Side-chain replacements in a minibinder for adenylate kinase

The target is adenylate kinase from Nitrososphaeria.

Target sequence: MTKRVIIVGIPGVGKSTVIADVHDQLSERGIDTKMAEFGKIMFDQAKLMSINNRDQLRKLSIEQQKTLQEMTANMINSFGNDVVLIDTHLLISTDNGFYPGMPIKLLNIINPTHLILITATAQEIQSRRENDNSRQRDLFSIDRIERDLRLSESMISTSSIITGCPFYIIQNSTNQIQGATNAICKIILGK

Starting binder: DDDFYIESFFHSSNDLLDDEDAFDPDDVEWLIEWLRANTGSYPPRLRRQARRLLRKLIRARRRRQ

Predicted starting complex, target first:
């Protein structure tokens, strides 16, 4: 019985590090654990489609993108590991508003068993983004970070309603190394 | 609704560029070719986003060559 664990968090919460640590701890316990990065799997599928069906991929239509993402969700659902850690996002911020990262159809295809939102304080997130030279504007927007945190909580709660699976909000504090990792492993291990 | 799938694709592409372990020069080259072939088919708003992503990819290709 595969546990399909969706793990999300806005940029700056340390999601990638926590997922890697959870993977390593579960693997050390002999639990067959797979990391499934939705974006990377989608890219690999798109490349295979390009090789095998050149004419269809010359048209980057909305229907082809929808098919690609549904195929990706189906592949993730098909993994037979003990645990699948699904690295994705529930919220996409754009200049013209917000989109769900996992709309109802993709969530239903994945059929997750757990929904985990990783958070941090707005100050911790801003500090971590300051060390990223690529986005200077993020440095001045504590209010924006707090809004995005609240929206992410709303999105994971809604996803729990849609899927019927439990959701968890785990704070990744800078001064509690391994705290989020340990909490997530405990959740996955059933108790 | 339909714009979501294109926005999601662009978001995932940007995430891959930011992840050192996920970055593959062949992935970057493939995505450049795909965007060049297809940007004209997008609505104007998505075309602007596609062009910004394309410029980011070209810079990334140069830095990793």
């Amino acid at each position: 019985m595969t546990k399909r664990v969706i793990i999300v968090g806005i940029p700056g919460v340390g999601k990638s590090t926590v997922i890697a640590d959870v993977h390593d701890q579960l693997s050390e316990r002999g639990i067959d654990t797979k990391m499934a990065e939705f974006g990377k799997i989608m890219f690999d599928q798109a490349k295979l489609m390009s090789i095998n069906n050149r004419d269809q991929l010359r048209k980057l239509s909305i229907e082809q993108q929808k098919t690609l993402q549904e195929m990706t969700a189906n592949m993730i659902n098909s993994f037979g590991n003990d645990v699948v850690l699904i690295d994705t996002h529930l919220l996409i911020s754009t200049d013209n508003g917000f989109y769900p990262g996992m709309p109802i159809k993709l969530l239903n295809i994945i059929n997750p068993t757990h929904l985990i939102l990783i958070t941090a304080t707005a100050q911790e997130i801003q500090s971590r983004r300051e060390n990223d030279n690529s986005r200077q504007r993020d440095l001045f927007s504590i209010d924006r970070i707090e809004r995005d945190l609240r929206l992410s909580e709303s999105m994971i709660s809604t996803s729990s309603i849609i899927t019927g699976c439990p959701f968890y909000i785990i704070q990744n504090s800078t001064n509690q190394i391994q705290g989020a990792t340990n909490a997530i492993c405990k959740i996955i291990l059933g108790k | 609704d339909d714009d979501f799938y294109i926005e999601s694709f662009f978001h995932s592409s940007n995430d891959l560029l930011d992840d050192e372990d996920a970055f593959d020069p062949d992935d970057v080259e493939w995505l450049i070719e795909w965007l060049r072939a297809n940007t004209g088919s997008y609505p104007p708003r998505l075309r602007r986003q596609a062009r910004r992503l394309l410029r980011k990819l070209i810079r990334a290709r140069r830095r990793r060559q």

All structures and outcomes here are model predictions, untested by experiment.

The first candidate puts isoleucine in place of the binder's Phe9, phenylalanine in place of Leu31 and lysine in place of Ala37. Phe9 rests against the target's Met42, Phe43, Gln65 and Leu68, Leu31 meets Phe43, and Ala37 grazes Arg58. Computed binding goes down, so the start remains the working design. No reliable pose emerges to explain why.

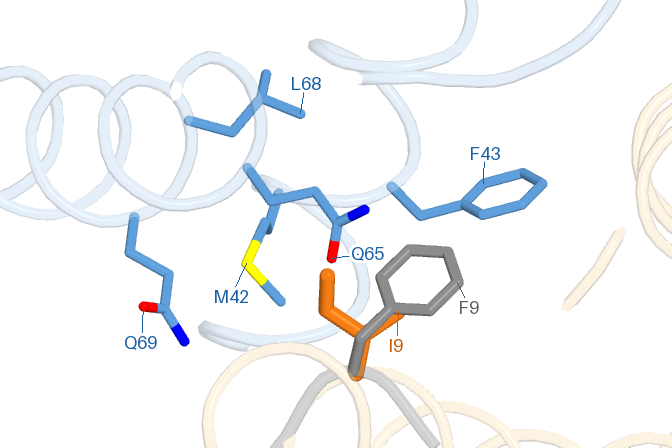
Isoleucine in place of Phe9 near target Met42, Phe43 and Leu68, with old side chains gray, new ones orange and target residues blue. Each close-up shows one of several predicted models, with close polar atoms joined by dashes; the text counts only contacts that most of the models share.

Next, histidines go in place of Ser8, which skims the target's Gln69 and Ile92, and Ser12, which skims Gly39, Met42 and Phe43. This is predicted to be advantageous and becomes the working design. The pose shifts, both rings reach the target's Phe38 and Met42, and His8 hydrogen-bonds to the backbone of target Gly101. Together they probably fill space that serines leave empty.

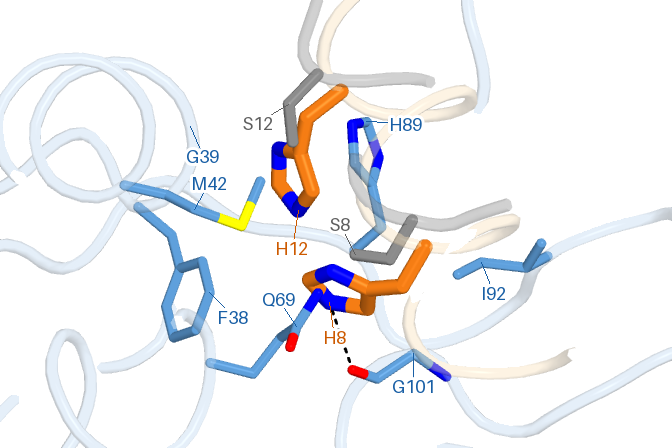
Histidines in place of Ser8 and Ser12 near target Phe38, Met42 and Gly101.

A candidate takes tyrosine in place of Phe4, proline in place of Tyr5 and glutamate in place of Arg51. Phe4 lies on the target's Tyr99, Pro100 and Pro103, Tyr5 on Lys66 and Gln69, and Arg51 has no lasting partner. It is a far poorer predicted binder, with no dependable pose. Proline, lacking an amide hydrogen, may disturb the first helix.

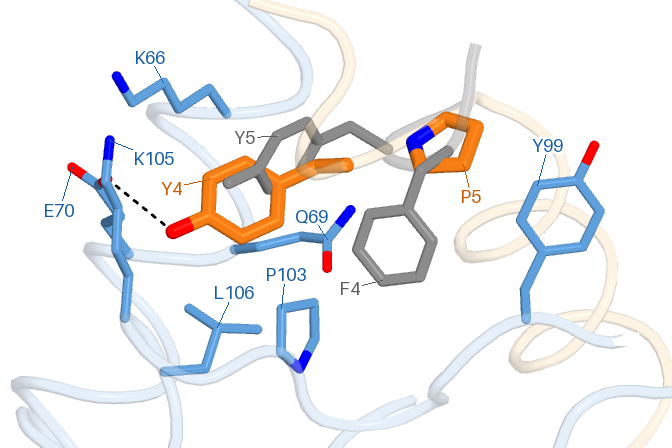
Tyrosine and proline in place of Phe4 and Tyr5 near target Gln69 and Tyr99.

Now methionine goes in place of Phe9, phenylalanine in place of Ser13 and glutamate in place of Asn38. Phe9 touches the target's Met42, Phe43 and Leu68, Ser13 brushes Phe43, and Asn38 hydrogen-bonds to Gln65 and the Leu60 backbone. Computed binding goes up sharply, and all three are carried forward. Met9 meets target Met42 and Gln65, Phe13 covers Met42 and Phe43, and Glu38 keeps both hydrogen bonds while reaching Lys59. Better hydrophobic coverage and an acid beside a lysine could both contribute.

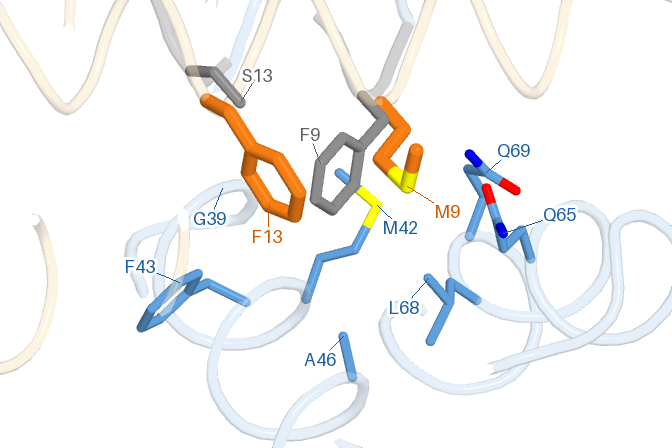
Methionine and phenylalanine in place of Phe9 and Ser13 near target Met42 and Phe43.

The next replacements are arginine in place of Tyr42, which lies against the target's Ile62 and hydrogen-bonds to Gln65, and leucine in place of Arg45, which grazes Asn96. By the model, binding is much less likely. Leu45 settles against target Asn96, but Arg42 makes only glancing contact, suggesting that the tyrosine ring is missed.

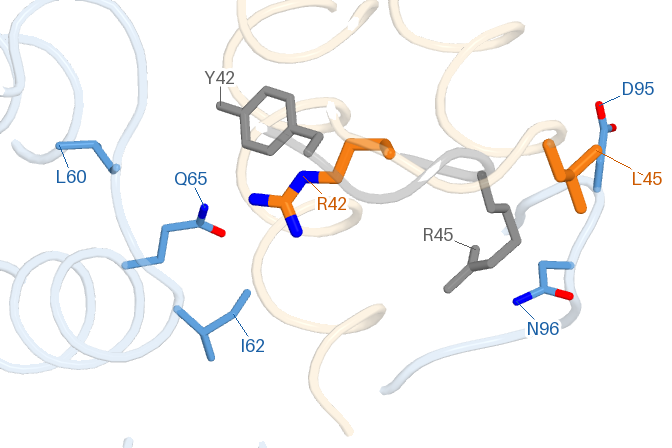
Arginine and leucine in place of Tyr42 and Arg45 near target Ile62, Gln65 and Asn96.

Another candidate has alanine in place of His11, phenylalanine in place of Leu31 and tyrosine in place of Trp34. His11 touches the target's His89 and Ile92, Leu31 touches Phe43, and Trp34 touches Leu60 and Gln65. The set is predicted to be very damaging. Phe31 keeps its partner and Tyr34 hydrogen-bonds to target Gln65, while Ala11 loses His89. Smaller side chains at 11 and 34 may bury too little surface.

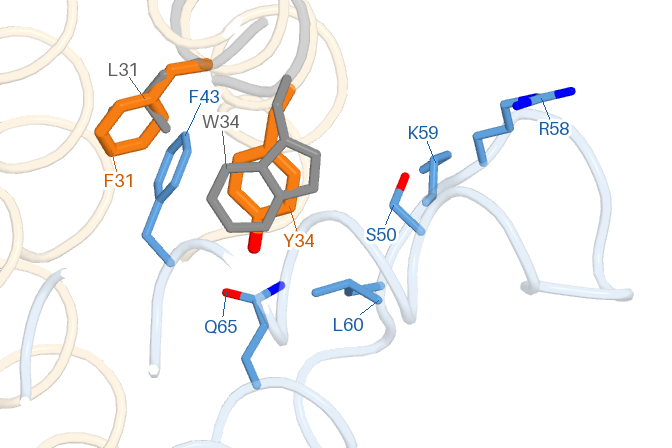
Tyrosine and phenylalanine in place of Trp34 and Leu31 near target Leu60, Gln65 and Phe43.

Tryptophan then goes in place of Phe4, which sits on the target's Tyr99 and Pro103, and alanine in place of Ile6, which spans Ile62, Gln65 and Lys66. Computed binding goes down steeply. Trp4 gains contacts, including a hydrogen bond to the target's Pro100 backbone, but Ala6 retains only a backbone hydrogen bond to Gln65. Losing isoleucine's bulk may outweigh the gain.

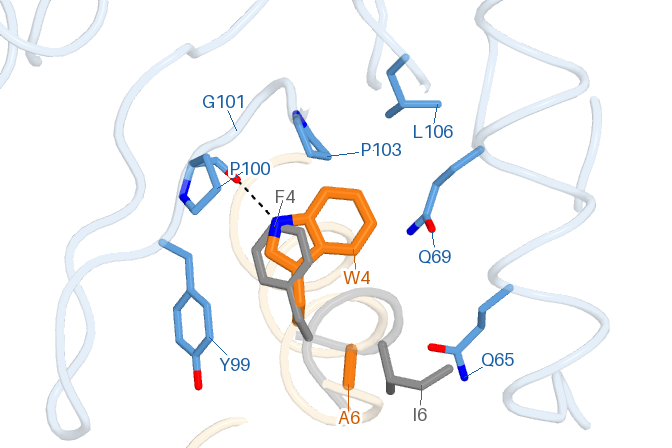
Tryptophan and alanine in place of Phe4 and Ile6 near target Pro100 and Gln65.

The following candidate puts methionine in place of Glu7 and leucine in place of Arg45, which lightly touch the target's Thr94 and Tyr99, and its Asn96, respectively. The result is a much poorer predicted binder. Met7 lies closer against the same partners, but the binder's Glu38 loses its hydrogen bonds to target Leu60 and Gln65, a possible indirect cost.

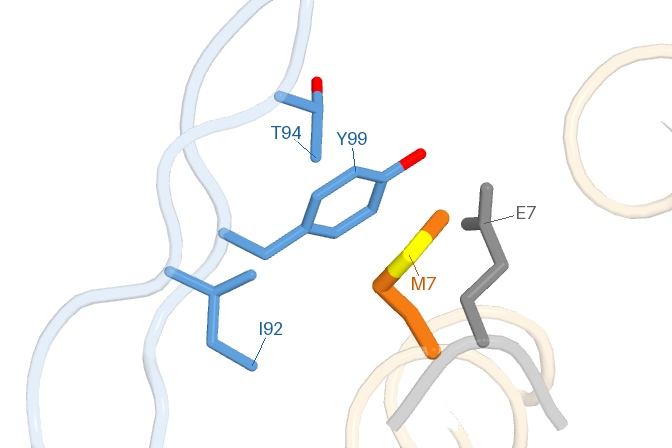
Methionine in place of Glu7 near target Thr94 and Tyr99.

Next come serine in place of Asp2, valine in place of Met9 and lysine in place of Ala37. Met9 contacts the target's Met42 and Gln65, while Asp2 skims Lys66 and Ala37 skims Lys59. The model finds binding far less likely. Ser2 reaches target Ile62, Val9 keeps only Met42, and Lys37 finds no stable partner. Valine may be too short, and lysine may be repelled by target Lys59.

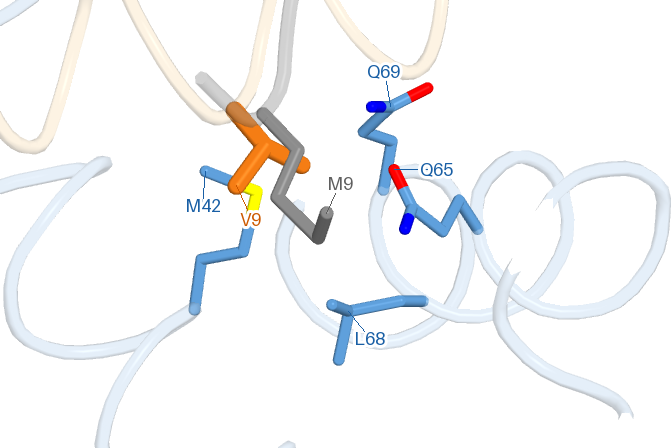
Valine in place of Met9 near target Met42 and Gln65.

A further candidate carries isoleucine in place of Tyr5, aspartate in place of Glu7 and glutamate in place of Asp27. Tyr5 touches the target's Lys66 and Gln69, Glu7 grazes Thr94 and Tyr99, and Asp27 forms salt bridges with Lys40 and Lys47. Computed binding goes down markedly. Ile5 loses target Gln69, and Asp7 rests on Thr94. Glu27 keeps the bridges but approaches target Asp44, where like charges may repel.

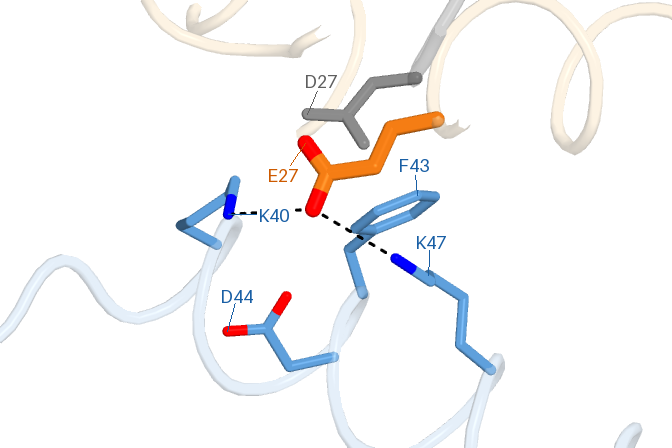
Glutamate in place of Asp27 near target Lys40, Asp44 and Lys47.

Now leucine goes in place of Phe4, asparagine in place of Tyr5 and leucine in place of Met9. These respectively touch the target's Tyr99 and Pro103, Lys66 and Gln69, and Met42 and Gln65. The combination is predicted to be highly damaging. Leu9 meets target Met42 and Leu68, but Leu4 loses its hold and Asn5 keeps only a backbone hydrogen bond to Gln69. The missing rings are a plausible cause.

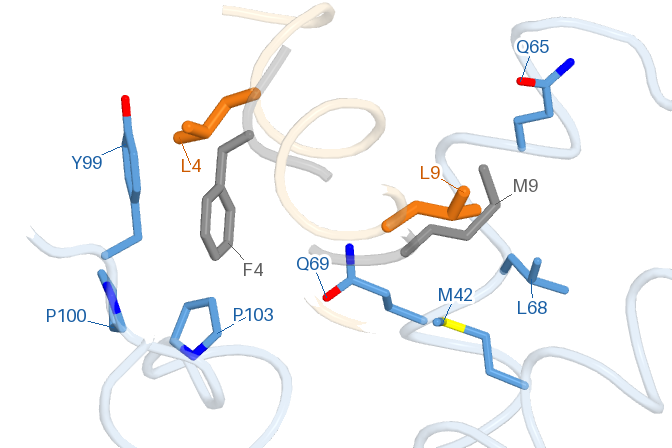
Leucines in place of Phe4 and Met9 near target Tyr99, Pro103 and Met42.

The next candidate has glutamate in place of Ala22, isoleucine in place of Leu31 and threonine in place of Ser41. Ala22 brushes the target's Glu37 and Lys40, Leu31 lies on Phe43, and Ser41 brushes Ile62. It is much less likely to bind, by the model. Ile31 keeps its partner, while Glu22 and Thr41 have none. Target Glu37 may repel the new acid, and the two beta-branched residues may suit the binder's helix poorly.

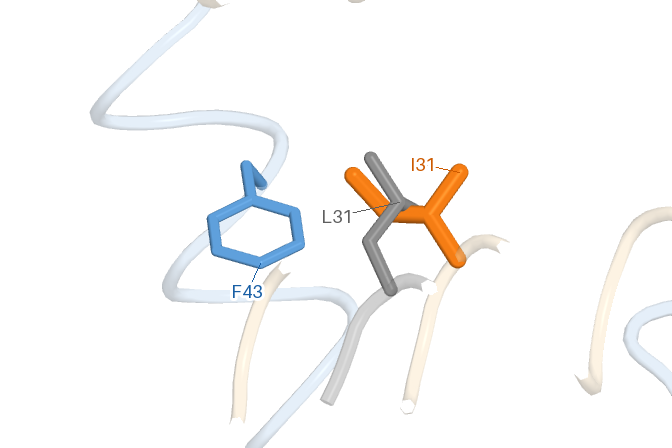
Isoleucine in place of Leu31 near target Phe43.

Leucine then goes in place of Ala22, histidine in place of Ala37 and lysine in place of Arg48. Ala22 skims the target's Glu37 and Lys40, Ala37 skims Lys59, and Arg48 makes no lasting contact. This better predicted binder becomes the working design. Leu22 rests on target Glu37 and His37 on Leu57 and Lys59, while Lys48 stays free. The added reach probably helps, although the binder's Asp27 loses its bridge to target Lys40.

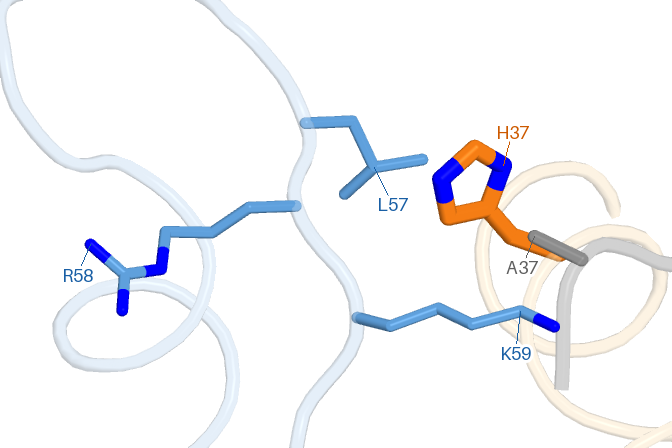
Histidine in place of Ala37 near target Leu57 and Lys59.

Another candidate combines tyrosine in place of Phe4, proline in place of Tyr5 and arginine in place of Tyr42. These respectively contact the target's Tyr99 and Pro103, Lys66 and Gln69, and Ile62 and Gln65. Computed binding goes far down. Tyr4 adds a hydrogen bond to the target's Pro100 backbone and Pro5 stays in contact, but Arg42 loses its hydrogen bond and close fit, which may be part of the cost.

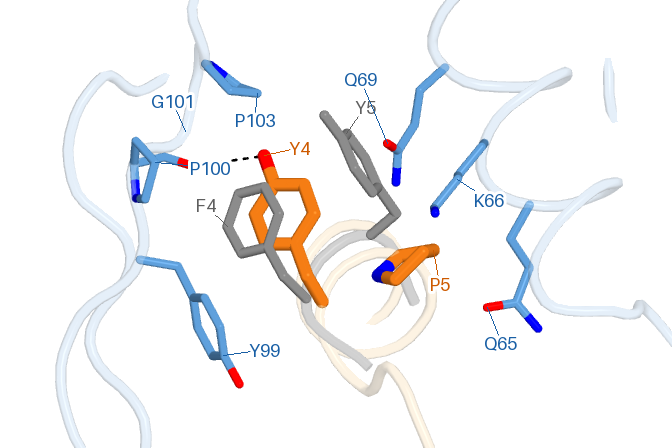
Tyrosine and proline in place of Phe4 and Tyr5 near target Pro100 and Gln69.

Tyrosine in place of Phe4 and proline in place of Tyr5, at those same target contacts, next accompany leucine in place of Arg45, which grazes target Asn96. The trio is predicted to be severely damaging. Without a trustworthy pose, contacts cannot explain it.

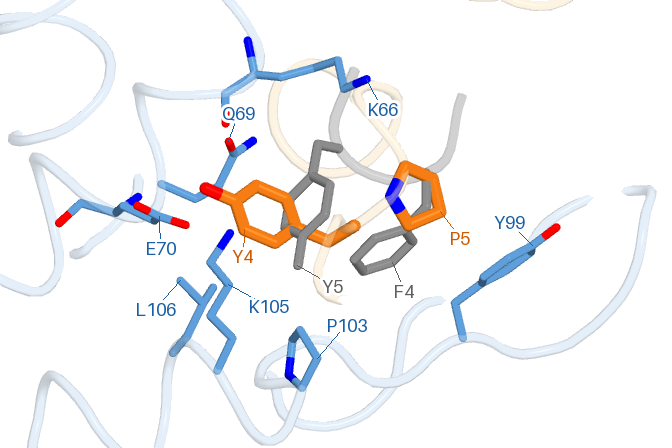
Tyrosine and proline in place of Phe4 and Tyr5, laid onto the earlier pose near target Gln69 and Tyr99.

The next replacements are leucines in place of Phe10 and Phe23, and arginine in place of Tyr42. Phe10 has no regular partner, Phe23 touches the target's Lys40 and Phe43, and Tyr42 holds Ile62 and Gln65. Binding becomes far less likely in the model. Leu10 stays free, Leu23 loses target Lys40, and Arg42 only skims the surface. Arginine seems a poor substitute for the ring, though it never appears alone.

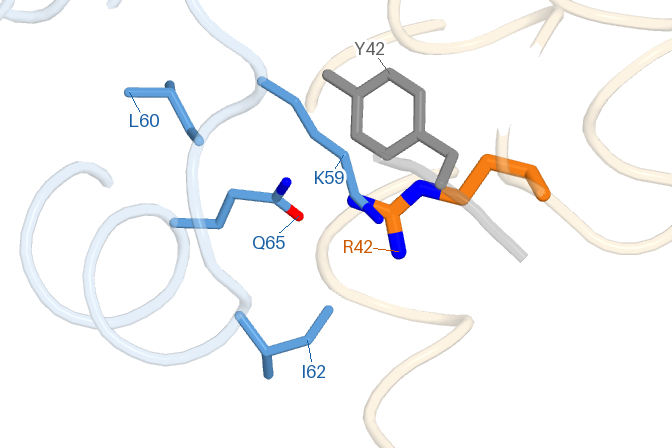
Arginine in place of Tyr42 near target Ile62 and Gln65.

A candidate now has just tyrosine in place of Phe4, on the target's Tyr99 and Pro103, and proline in place of Tyr5, on Lys66 and Gln69. It is a far poorer predicted binder. Tyr4 moves to hydrogen-bond with target Glu70, and Pro5 lands on Tyr99. The pair alone suffices for the loss, perhaps by distorting the helix start, but neither replacement can be singled out.

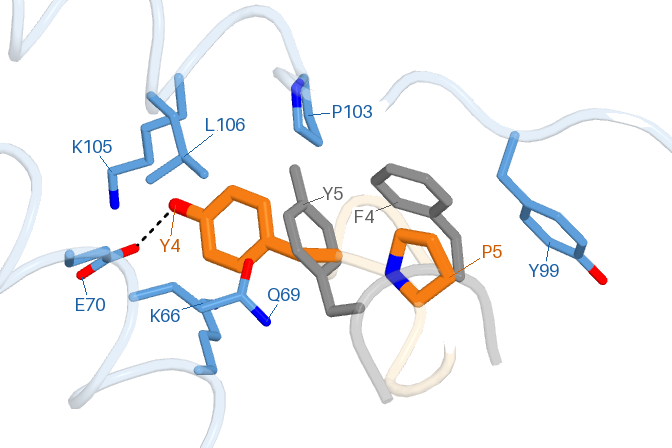
Tyrosine and proline in place of Phe4 and Tyr5 near target Glu70 and Tyr99, with the old binder laid onto the new pose.

Threonine then goes in place of Ile6, which spans the target's Ile62, Gln65 and Lys66, and leucine in place of the unpartnered Phe10. Computed binding goes down substantially. Leu10 remains free, and Thr6 trades its packing for a hydrogen bond to target Gln65. As with alanine, the smaller side chain probably leaves that surface poorly covered.

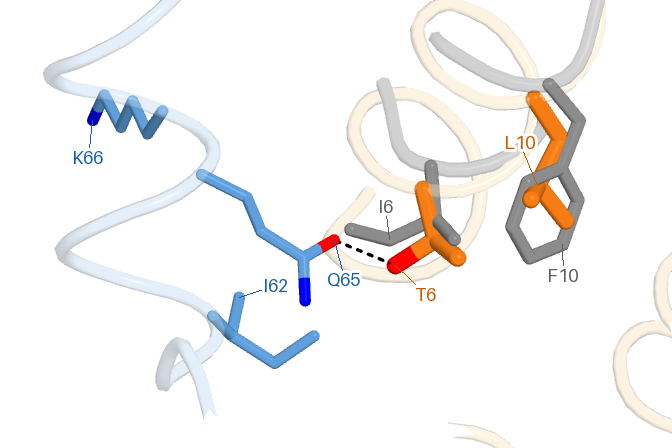
Threonine and leucine in place of Ile6 and Phe10, with target Ile62, Gln65 and Lys66.

The best design overall, a far better predicted binder than the start, carries His8, Met9, His12, Phe13, Leu22, His37, Glu38 and Lys48.

Final binder: DDDFYIEHMFHHFNDLLDDEDLFDPDDVEWLIEWLRHETGSYPPRLRKQARRLLRKLIRARRRRQ

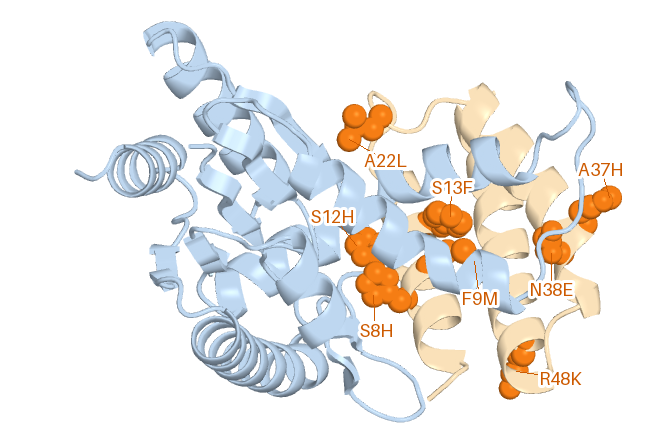
The final complex, target pale blue and binder pale orange, with side chains that differ from the start as orange spheres.

Because replacements come in groups, preferences at single positions remain inferences. The predictions favor filling the target surface around Phe38, Met42 and Phe43 with histidines at binder positions 8 and 12, flexible methionine at 9 and phenylalanine at 13, while Phe23, Trp30 and Leu31 also cover target Phe43. They favor keeping the binder's rings at 4, against target Tyr99 and Pro103, and at 5, against Lys66 and Gln69. Around target Ile62 and Gln65, they favor the binder's hydrophobic Ile6, bulky Trp34 and hydrogen-bonding Tyr42. The target's Leu57 to Leu60 loop appears to suit binder His37 and Glu38, its Glu37 suits leucine at 22, and its Lys47 suits a short acid at 27.

The predictions disfavor candidates that shrink binder positions 4, 6 or 11, pair tyrosine at 4 with proline at 5, put arginine at 42, or bring like charges together. An extra hydrogen bond at one site repeatedly fails to make up for packing lost at another.